The surface that the nanobody covered on its target, a bacterial type II toxin-antitoxin system toxin of the RelE/ParE family, comprised a strand near the N terminus, an adjoining helical face and a few loop residues. All structures and outcomes described here were computed, and no affinity measurement stood behind any of them.

Target sequence: MEKSKVLIFPSAKRDLQEIVDYINQQSSFDDVTLYDELVNSIGLLSQMPMRHPSIKNPLLRAKGYRVLVVRSYLVFYVVIGNVVQIRRILHGKRRYEFLL

Starting nanobody sequence: QVQLVESGGGVVQPGRSLRLSCAASGFSGYGATEGWYRQAPGKQRELVASIDSGDVNTNYADSVKGRFTISRDNSKNTMYLQMNSLKPEDTAVYYCAKFALGFTELESYWGQGTQVTVSS

Co-folded model of the target and the binder:
């Protein structure tokens, strides 16, 4: 099986819950589809975990971080063996280097 | 045990239509997103179309908008992709997939794929 296991770290699960809470407060069509787009984009990592670029920050790159962009959100993950670890899902305007 | 089986692929001329089916059995993922993905030789697998668990929202890749339509028949546990006005660049292996977010991992279910070839 060529499928990688995709783990959602507790911190990323919490981040996702915050996004869901934000969506529940919105009436915009674009915001309603954000959750599905996030799940679909993360799901693709099970097939091609190295498909997105390494993070540009040198310290975070040394830790193996890669970034997947979904609209204004950044999904930070690392790949260790056959496991994709989703570490954080943060808005792109945040100073995320201190959160990783 | 969840199994997804695609069917309906084939070789067709440009401008023609095909309808793909994805039959699911042993389904266990409530709240799952469902979709069609495709992969051409030497390229990354990409989303073609998806439909949310409530059948309310659909999402399409820009390259297929207006030509492809995703739909689902819950009574048959089957998802469809109607592909109209096919072009040579639509040539790929098409996969159906379901993704369900669990407590500690995202569960992913993939079919084995069906080949679509558009050539004159």
């Amino acid at each position: 099986m060529e499928k990688s296991k995709v783990l959602i770290f507790p911190s990323a699960k919490r981040d996702l819950q915050e996004i869901v809470d934000y969506i529940n407060q919105q009436s915009s069509f674009d915001d309603v589809t954000l959750y599905d787009e996030l799940v679909n984009s993360i799901g693709l990592l099970s097939q091609m975990p190295m498909r997105h670029p390494s993070i540009k920050n040198p310290l975070l790159r040394a830790k193996g971080y890669r970034v997947l962009v979904v609209r204004s959100y950044l999904v930070f993950y690392v790949v260790i063996g056959n496991v994709v670890q989703i570490r954080r899902i943060l808005h792109g305007k945040r100073r995320y280097e201190f959160l990783l | 045990q969840v199994q997804l089986v695609e069917s309906g692929g084939g070789v067709v001329q440009p401008g023609r239509s095909l309808r793909l089916s994805c039959a699911a059995s042993g389904f266990s993922g409530y709240g799952a997103t469902e979709g069609w993905y495709r992969q051409a030789p030497g390229k990354q697998r990409e989303l073609v179309a998806s439909i949310d668990s409530g059948d309310v929202n659909t999402n399409y890749a820009d390259s297929v908008k207006g030509r492809f339509t995703i739909s689902r028949d819950n009574s048959k546990n089957t998802m469809y992709l109607q592909m109209n006005s096919l072009k040579p660049e639509d040539t790929a292996v098409y996969y159906c997939a379901k993704f369900a977010l669990g407590f500690t991992e995202l569960e992913s279910y993939w079919g084995q794929g069906t080949q679509v070839t558009v050539s004159s």

Residues were numbered sequentially along each chain, without an antibody scheme. The binder's CDR3 loop ran beside target residues K5 to I8, while its framework and all three CDRs met the helix spanning Y35 to Q47. Every substitution was made in the binder, and each mutant was built on and compared with the best design so far, termed the baseline.

The mutant T33->L/S50->T altered two residues that hydrogen-bonded to target N40: S50 in CDR2, and T33 in CDR1, which also rested against target D36 and V39. Set against the baseline, its predicted binding was judged far worse. No reliable complex emerged. Leucine lacks threonine's hydroxyl, and an added methyl at position 50 could have crowded the site, so either change may have disturbed the bonding to N40.

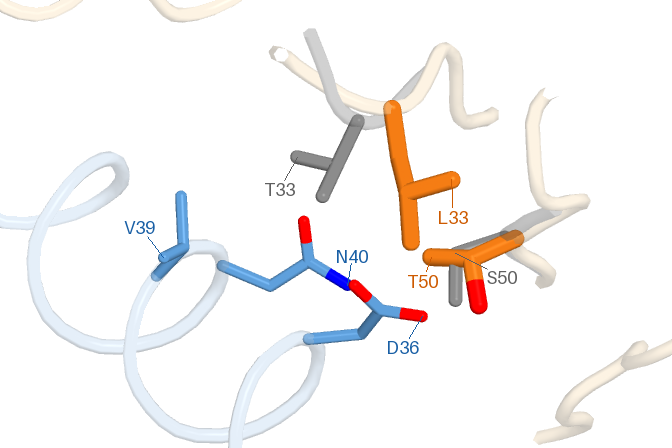
T33->L/S50->T overlaid on the baseline pose, with old side chains in gray, new ones in orange, and target D36, V39 and N40 in blue. Throughout, dashed lines are the polar contacts of just the one model drawn; a bond that most other predictions lack is treated as absent in the text.

In CDR3, E105->Y/L106->R replaced a glutamate lying against target K5 and L7, and a leucine that contacted target V6, I42 and G43 while pairing its backbone with V6. Adopting it was predicted to leave the baseline much the better binder. The mutant could not be placed with confidence, plausibly because arginine brought a charge into a nonpolar site, although the tyrosine may have contributed.

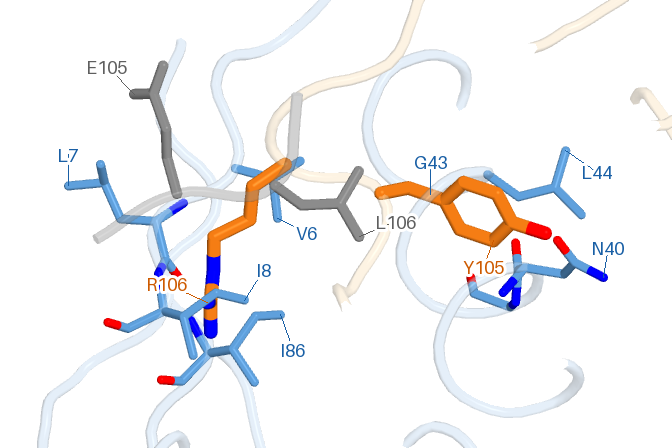
E105->Y/L106->R overlaid on the baseline pose, near target V6, L7, I8 and G43.

F99->P exchanged a CDR3 ring that lay over target N40 and G43 for proline. On evaluation, this binder was expected to bind far more weakly than the baseline. Its position on the target was uncertain. Glycine leaves a flat patch on a helix that a ring can cover, and proline probably gave up that cover while also constraining the loop.

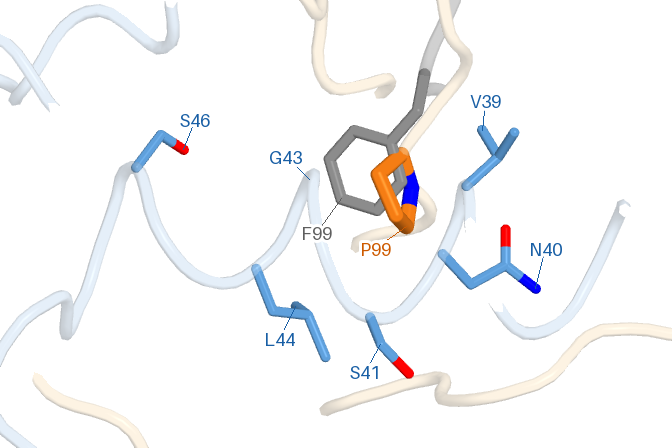
F99->P beside target V39, N40, G43 and L44.

G54->R/F103->D combined a CDR2 position lacking steady target contact with a CDR3 residue whose backbone hydrogen-bonded to target K13. The prediction was enhanced binding, and the mutant became the baseline. R54 made no lasting contact either, and D103 only grazed target I8 and K13. An acid near that lysine may have been favorable, but the contacts did not explain the gain or assign it to either substitution.

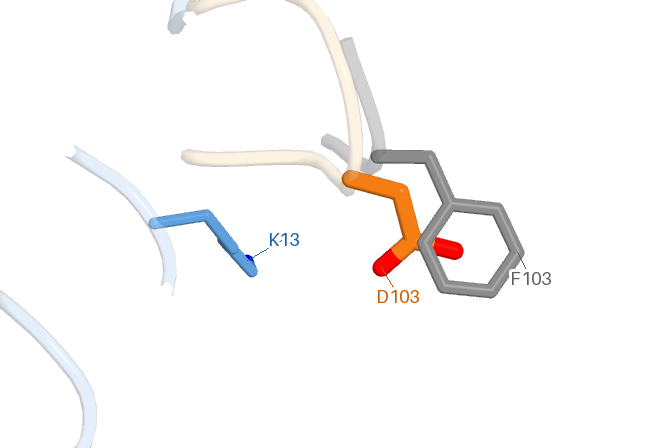
F103->D beside target K13.

E105->F/Y109->W changed the glutamate against target K5 and L7, along with a CDR3 tyrosine that brushed target K3. Predicted affinity was similar to that of the baseline, which was retained. F105 kept both neighbors, whereas W109 had no persistent partner. Position 105 thus appeared able to lie along the strand without a negative charge.

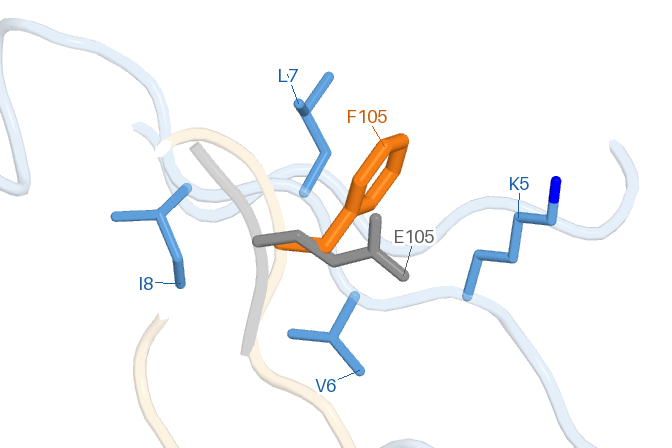
E105->F along target K5, V6, L7 and I8.

F99->E/T104->L replaced the ring over target N40 and G43 and a CDR3 threonine whose backbone paired with target I8. Its modelled binding was judged far worse than the baseline's. No dependable arrangement was found. A carboxylate seemed a poor substitute for a ring against the helix, though losing the strand-favoring threonine could also have mattered.

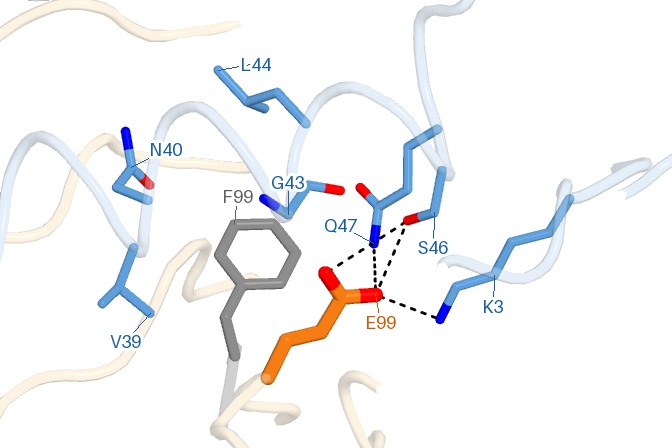
F99->E near target V39, N40, G43 and L44.

In L101->K/E105->W, the original CDR3 leucine touched target I8, and the glutamate touched target K5 and L7. Had it been adopted, the baseline was expected to remain by far the stronger binder. The new contacts could not be established. Lysine may have spoiled a hydrophobic contact, or tryptophan may have been too large where phenylalanine had fitted.

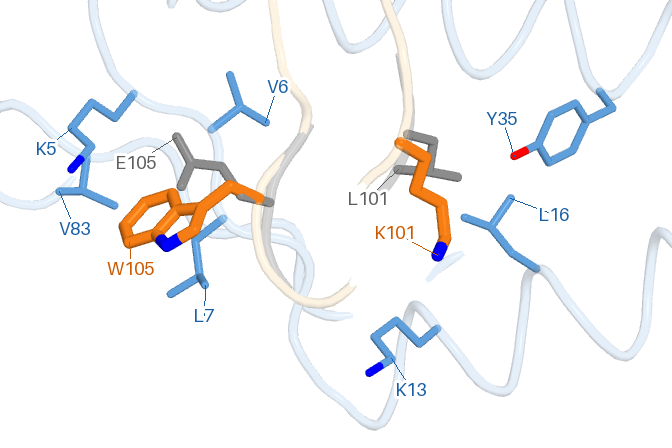
L101->K/E105->W among target K5, L7, K13, L16 and Y35.

D103->Y/E105->V removed two CDR3 acids, one lightly touching target I8 and K13, the other against target K5 and L7. When evaluated, it was predicted to bind much more weakly than the baseline. The complex was poorly defined. Losing both negative charges near target lysines offered one possible reason, although the starting design had bound in the models with an aromatic residue at 103.

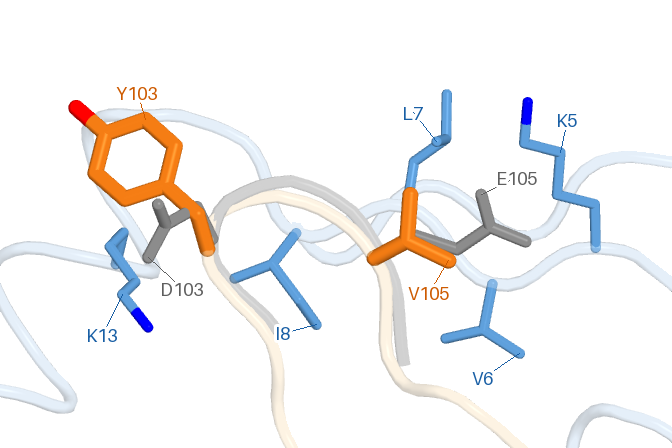
D103->Y/E105->V beside target K5, L7, I8 and K13.

G102->W/T104->M altered two CDR3 residues that hydrogen-bonded through their backbones, to target K13 and I8 respectively. The computed result was sharply reduced binding. No trustworthy binding mode remained. Because glycine permits backbone angles that larger residues resist, and threonine favors extended structure, the pair may have distorted the loop.

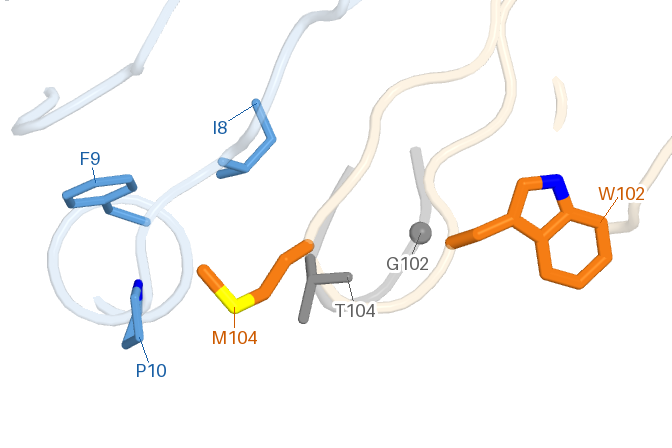
G102->W/T104->M near target I8, F9 and P10.

R54->Y/S108->P replaced the CDR2 arginine, which had no regular partner, and a CDR3 serine that hydrogen-bonded to target S46 and, through its backbone, to target K3. Predicted affinity was far lower than the baseline's. Y54 formed no steady contact, P108 rested on S46 without either hydrogen bond, and binder E105 lost its contact with target K5. Proline, lacking both a hydroxyl and an amide hydrogen, may have loosened this end of the loop, though its effect was not isolated.

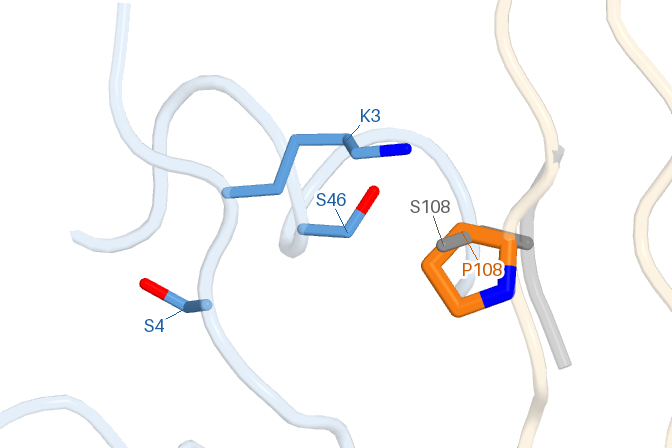
S108->P beside target K3, S4 and S46.

G102->S/D103->Y changed the glycine whose backbone bonded to target K13 and the aspartate that skimmed target I8 and K13. Compared with the baseline, its predicted binding was judged worse. S102 scarcely reached K13, and the backbone bond passed to Y103. Since a bond survived, the cost may have lain in lost flexibility or lost charge.

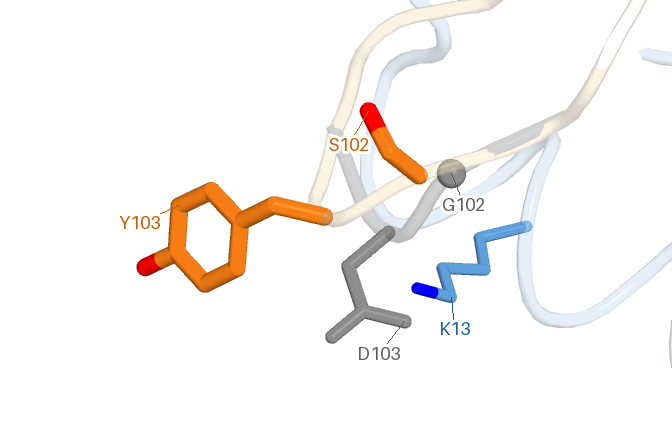
G102->S/D103->Y beside target K13.

D52->S/F99->Y removed a CDR2 acid close to the like-charged target D36 and added a hydroxyl to the ring over target N40 and G43. Making this change was predicted to leave the baseline the far better binder. The mutant found no convincing placement. Removing a repulsion seemed unlikely to do harm, which suggested that the helix had little room for the hydroxyl.

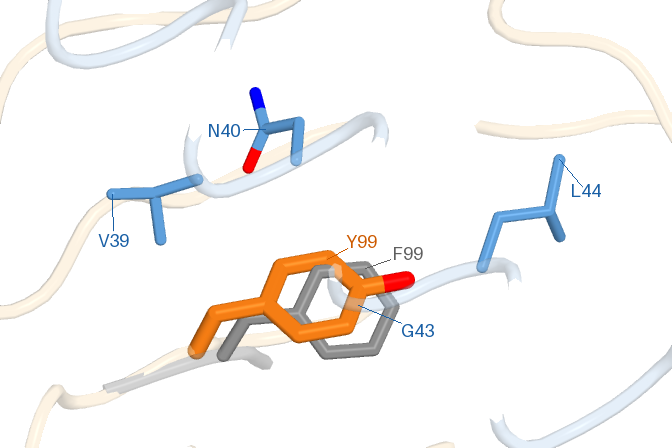
F99->Y beside target V39, N40, G43 and L44.

R54->Y/E105->L exchanged the unengaged CDR2 arginine and the glutamate alongside target K5 and L7. Evaluation predicted weaker binding than the baseline's. L105 kept the same neighbors, Y54 remained unengaged, and binder N59 gained a hydrogen bond to target E37. These contacts did not account for the decline.

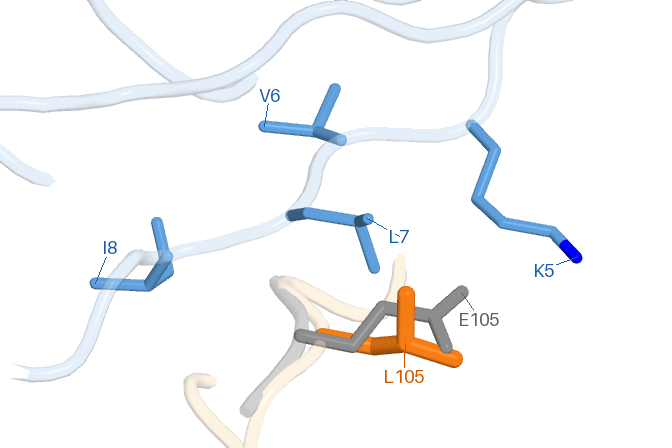
E105->L along target K5, V6, L7 and I8.

N57->R/L106->D altered a CDR2 asparagine against target F29 and T33, and the leucine that paired with the strand and nestled among target V6, V39, I42 and G43. The prediction was greatly reduced binding. No reliable contacts could be assigned. Both mutants that put a charge at 106 had fared badly, consistent with a need for a hydrophobic residue, although each carried another substitution.

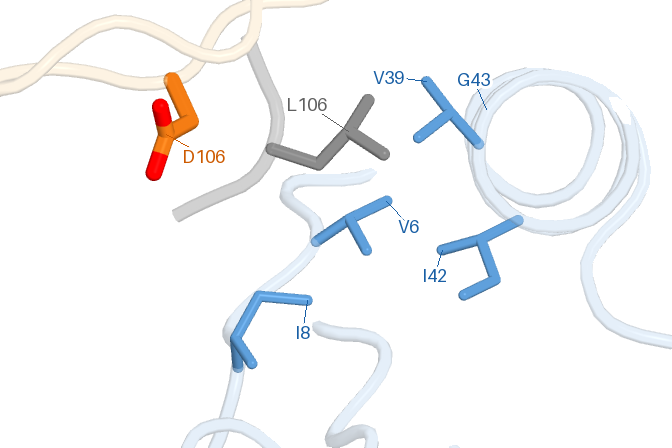
L106->D overlaid on the baseline pose, among target V6, I8, V39, I42 and G43.

D52->S alone replaced the aspartate near target D36. Predicted affinity was higher, and this mutant became the baseline. S52 made only glancing contact with D36, so relief of charge repulsion was the likely benefit. The result also pointed to F99->Y as the damaging member of the earlier pair.

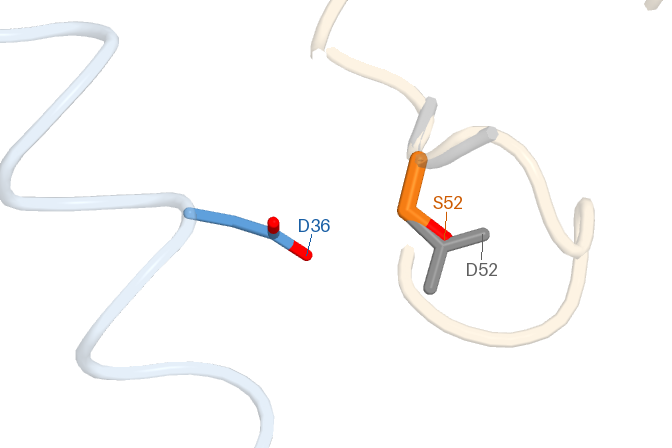
D52->S beside target D36.

G31->P/A100->F changed one residue in CDR1 and one in CDR3, neither in steady contact with the target. Its computed binding was judged better than the baseline's, and both substitutions were kept. Neither new residue engaged the target consistently. Relative to the preceding baseline, however, binder Y37 gained a hydrogen bond to target N40, binder E105 gained contact with target L7, and binder N57 lost contact with target T33. The effect was probably indirect, perhaps through loop shape, and could not be credited to either change alone.

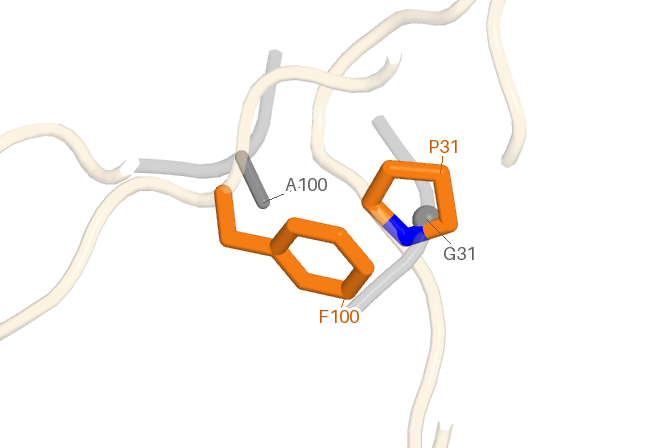
G31->P/A100->F, with no target residue close enough to be drawn.

This mutant was the best design overall. It carried G31->P/D52->S/G54->R/A100->F/F103->D, had a confidently modelled interface, and was predicted to bind far better than the starting nanobody.

Final sequence: QVQLVESGGGVVQPGRSLRLSCAASGFSGYPATEGWYRQAPGKQRELVASISSRDVNTNYADSVKGRFTISRDNSKNTMYLQMNSLKPEDTAVYYCAKFFLGDTELESYWGQGTQVTVSS

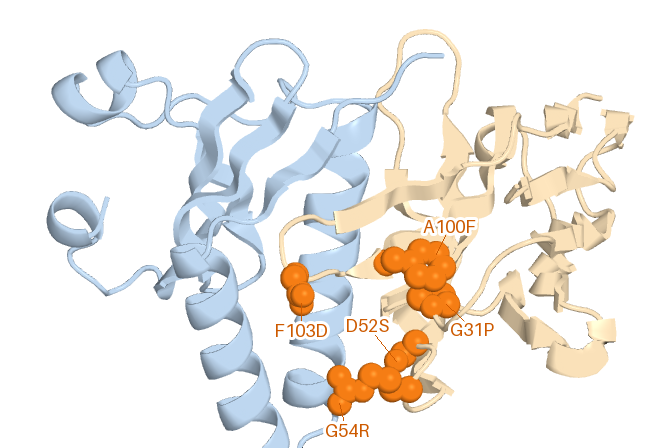
The whole final complex, with the target in pale blue, the binder in pale orange, and side chains differing from the start as orange spheres.

Taken together, the predictions favored a binder whose CDR3 paired with the target strand, through the backbones of T104 and L106, while covering the helix with hydrophobic side chains. Phenylalanine at 99 was the clearest preference, and leucine suited the nonpolar site at 106. Binder T33, Y37 and S50 supplied hydroxyls around target N40, while G102 and S108 held hydrogen bonds at either end of the paired segment. Framework residues Q44, R45 and W110, never varied, covered the target from L44 to R51. Position 105 tolerated phenylalanine in one pair, although glutamate formed a salt bridge with target K5 in the final model.

The predictions also favored a small neutral residue at binder position 52, opposite target D36, and more tentatively an acid at 103. They argued against proline or tyrosine at 99 and, on the evidence of paired substitutions only, against charge at 99, 101 or 106, larger residues at 33, 50, 102 or 104, and proline at 108.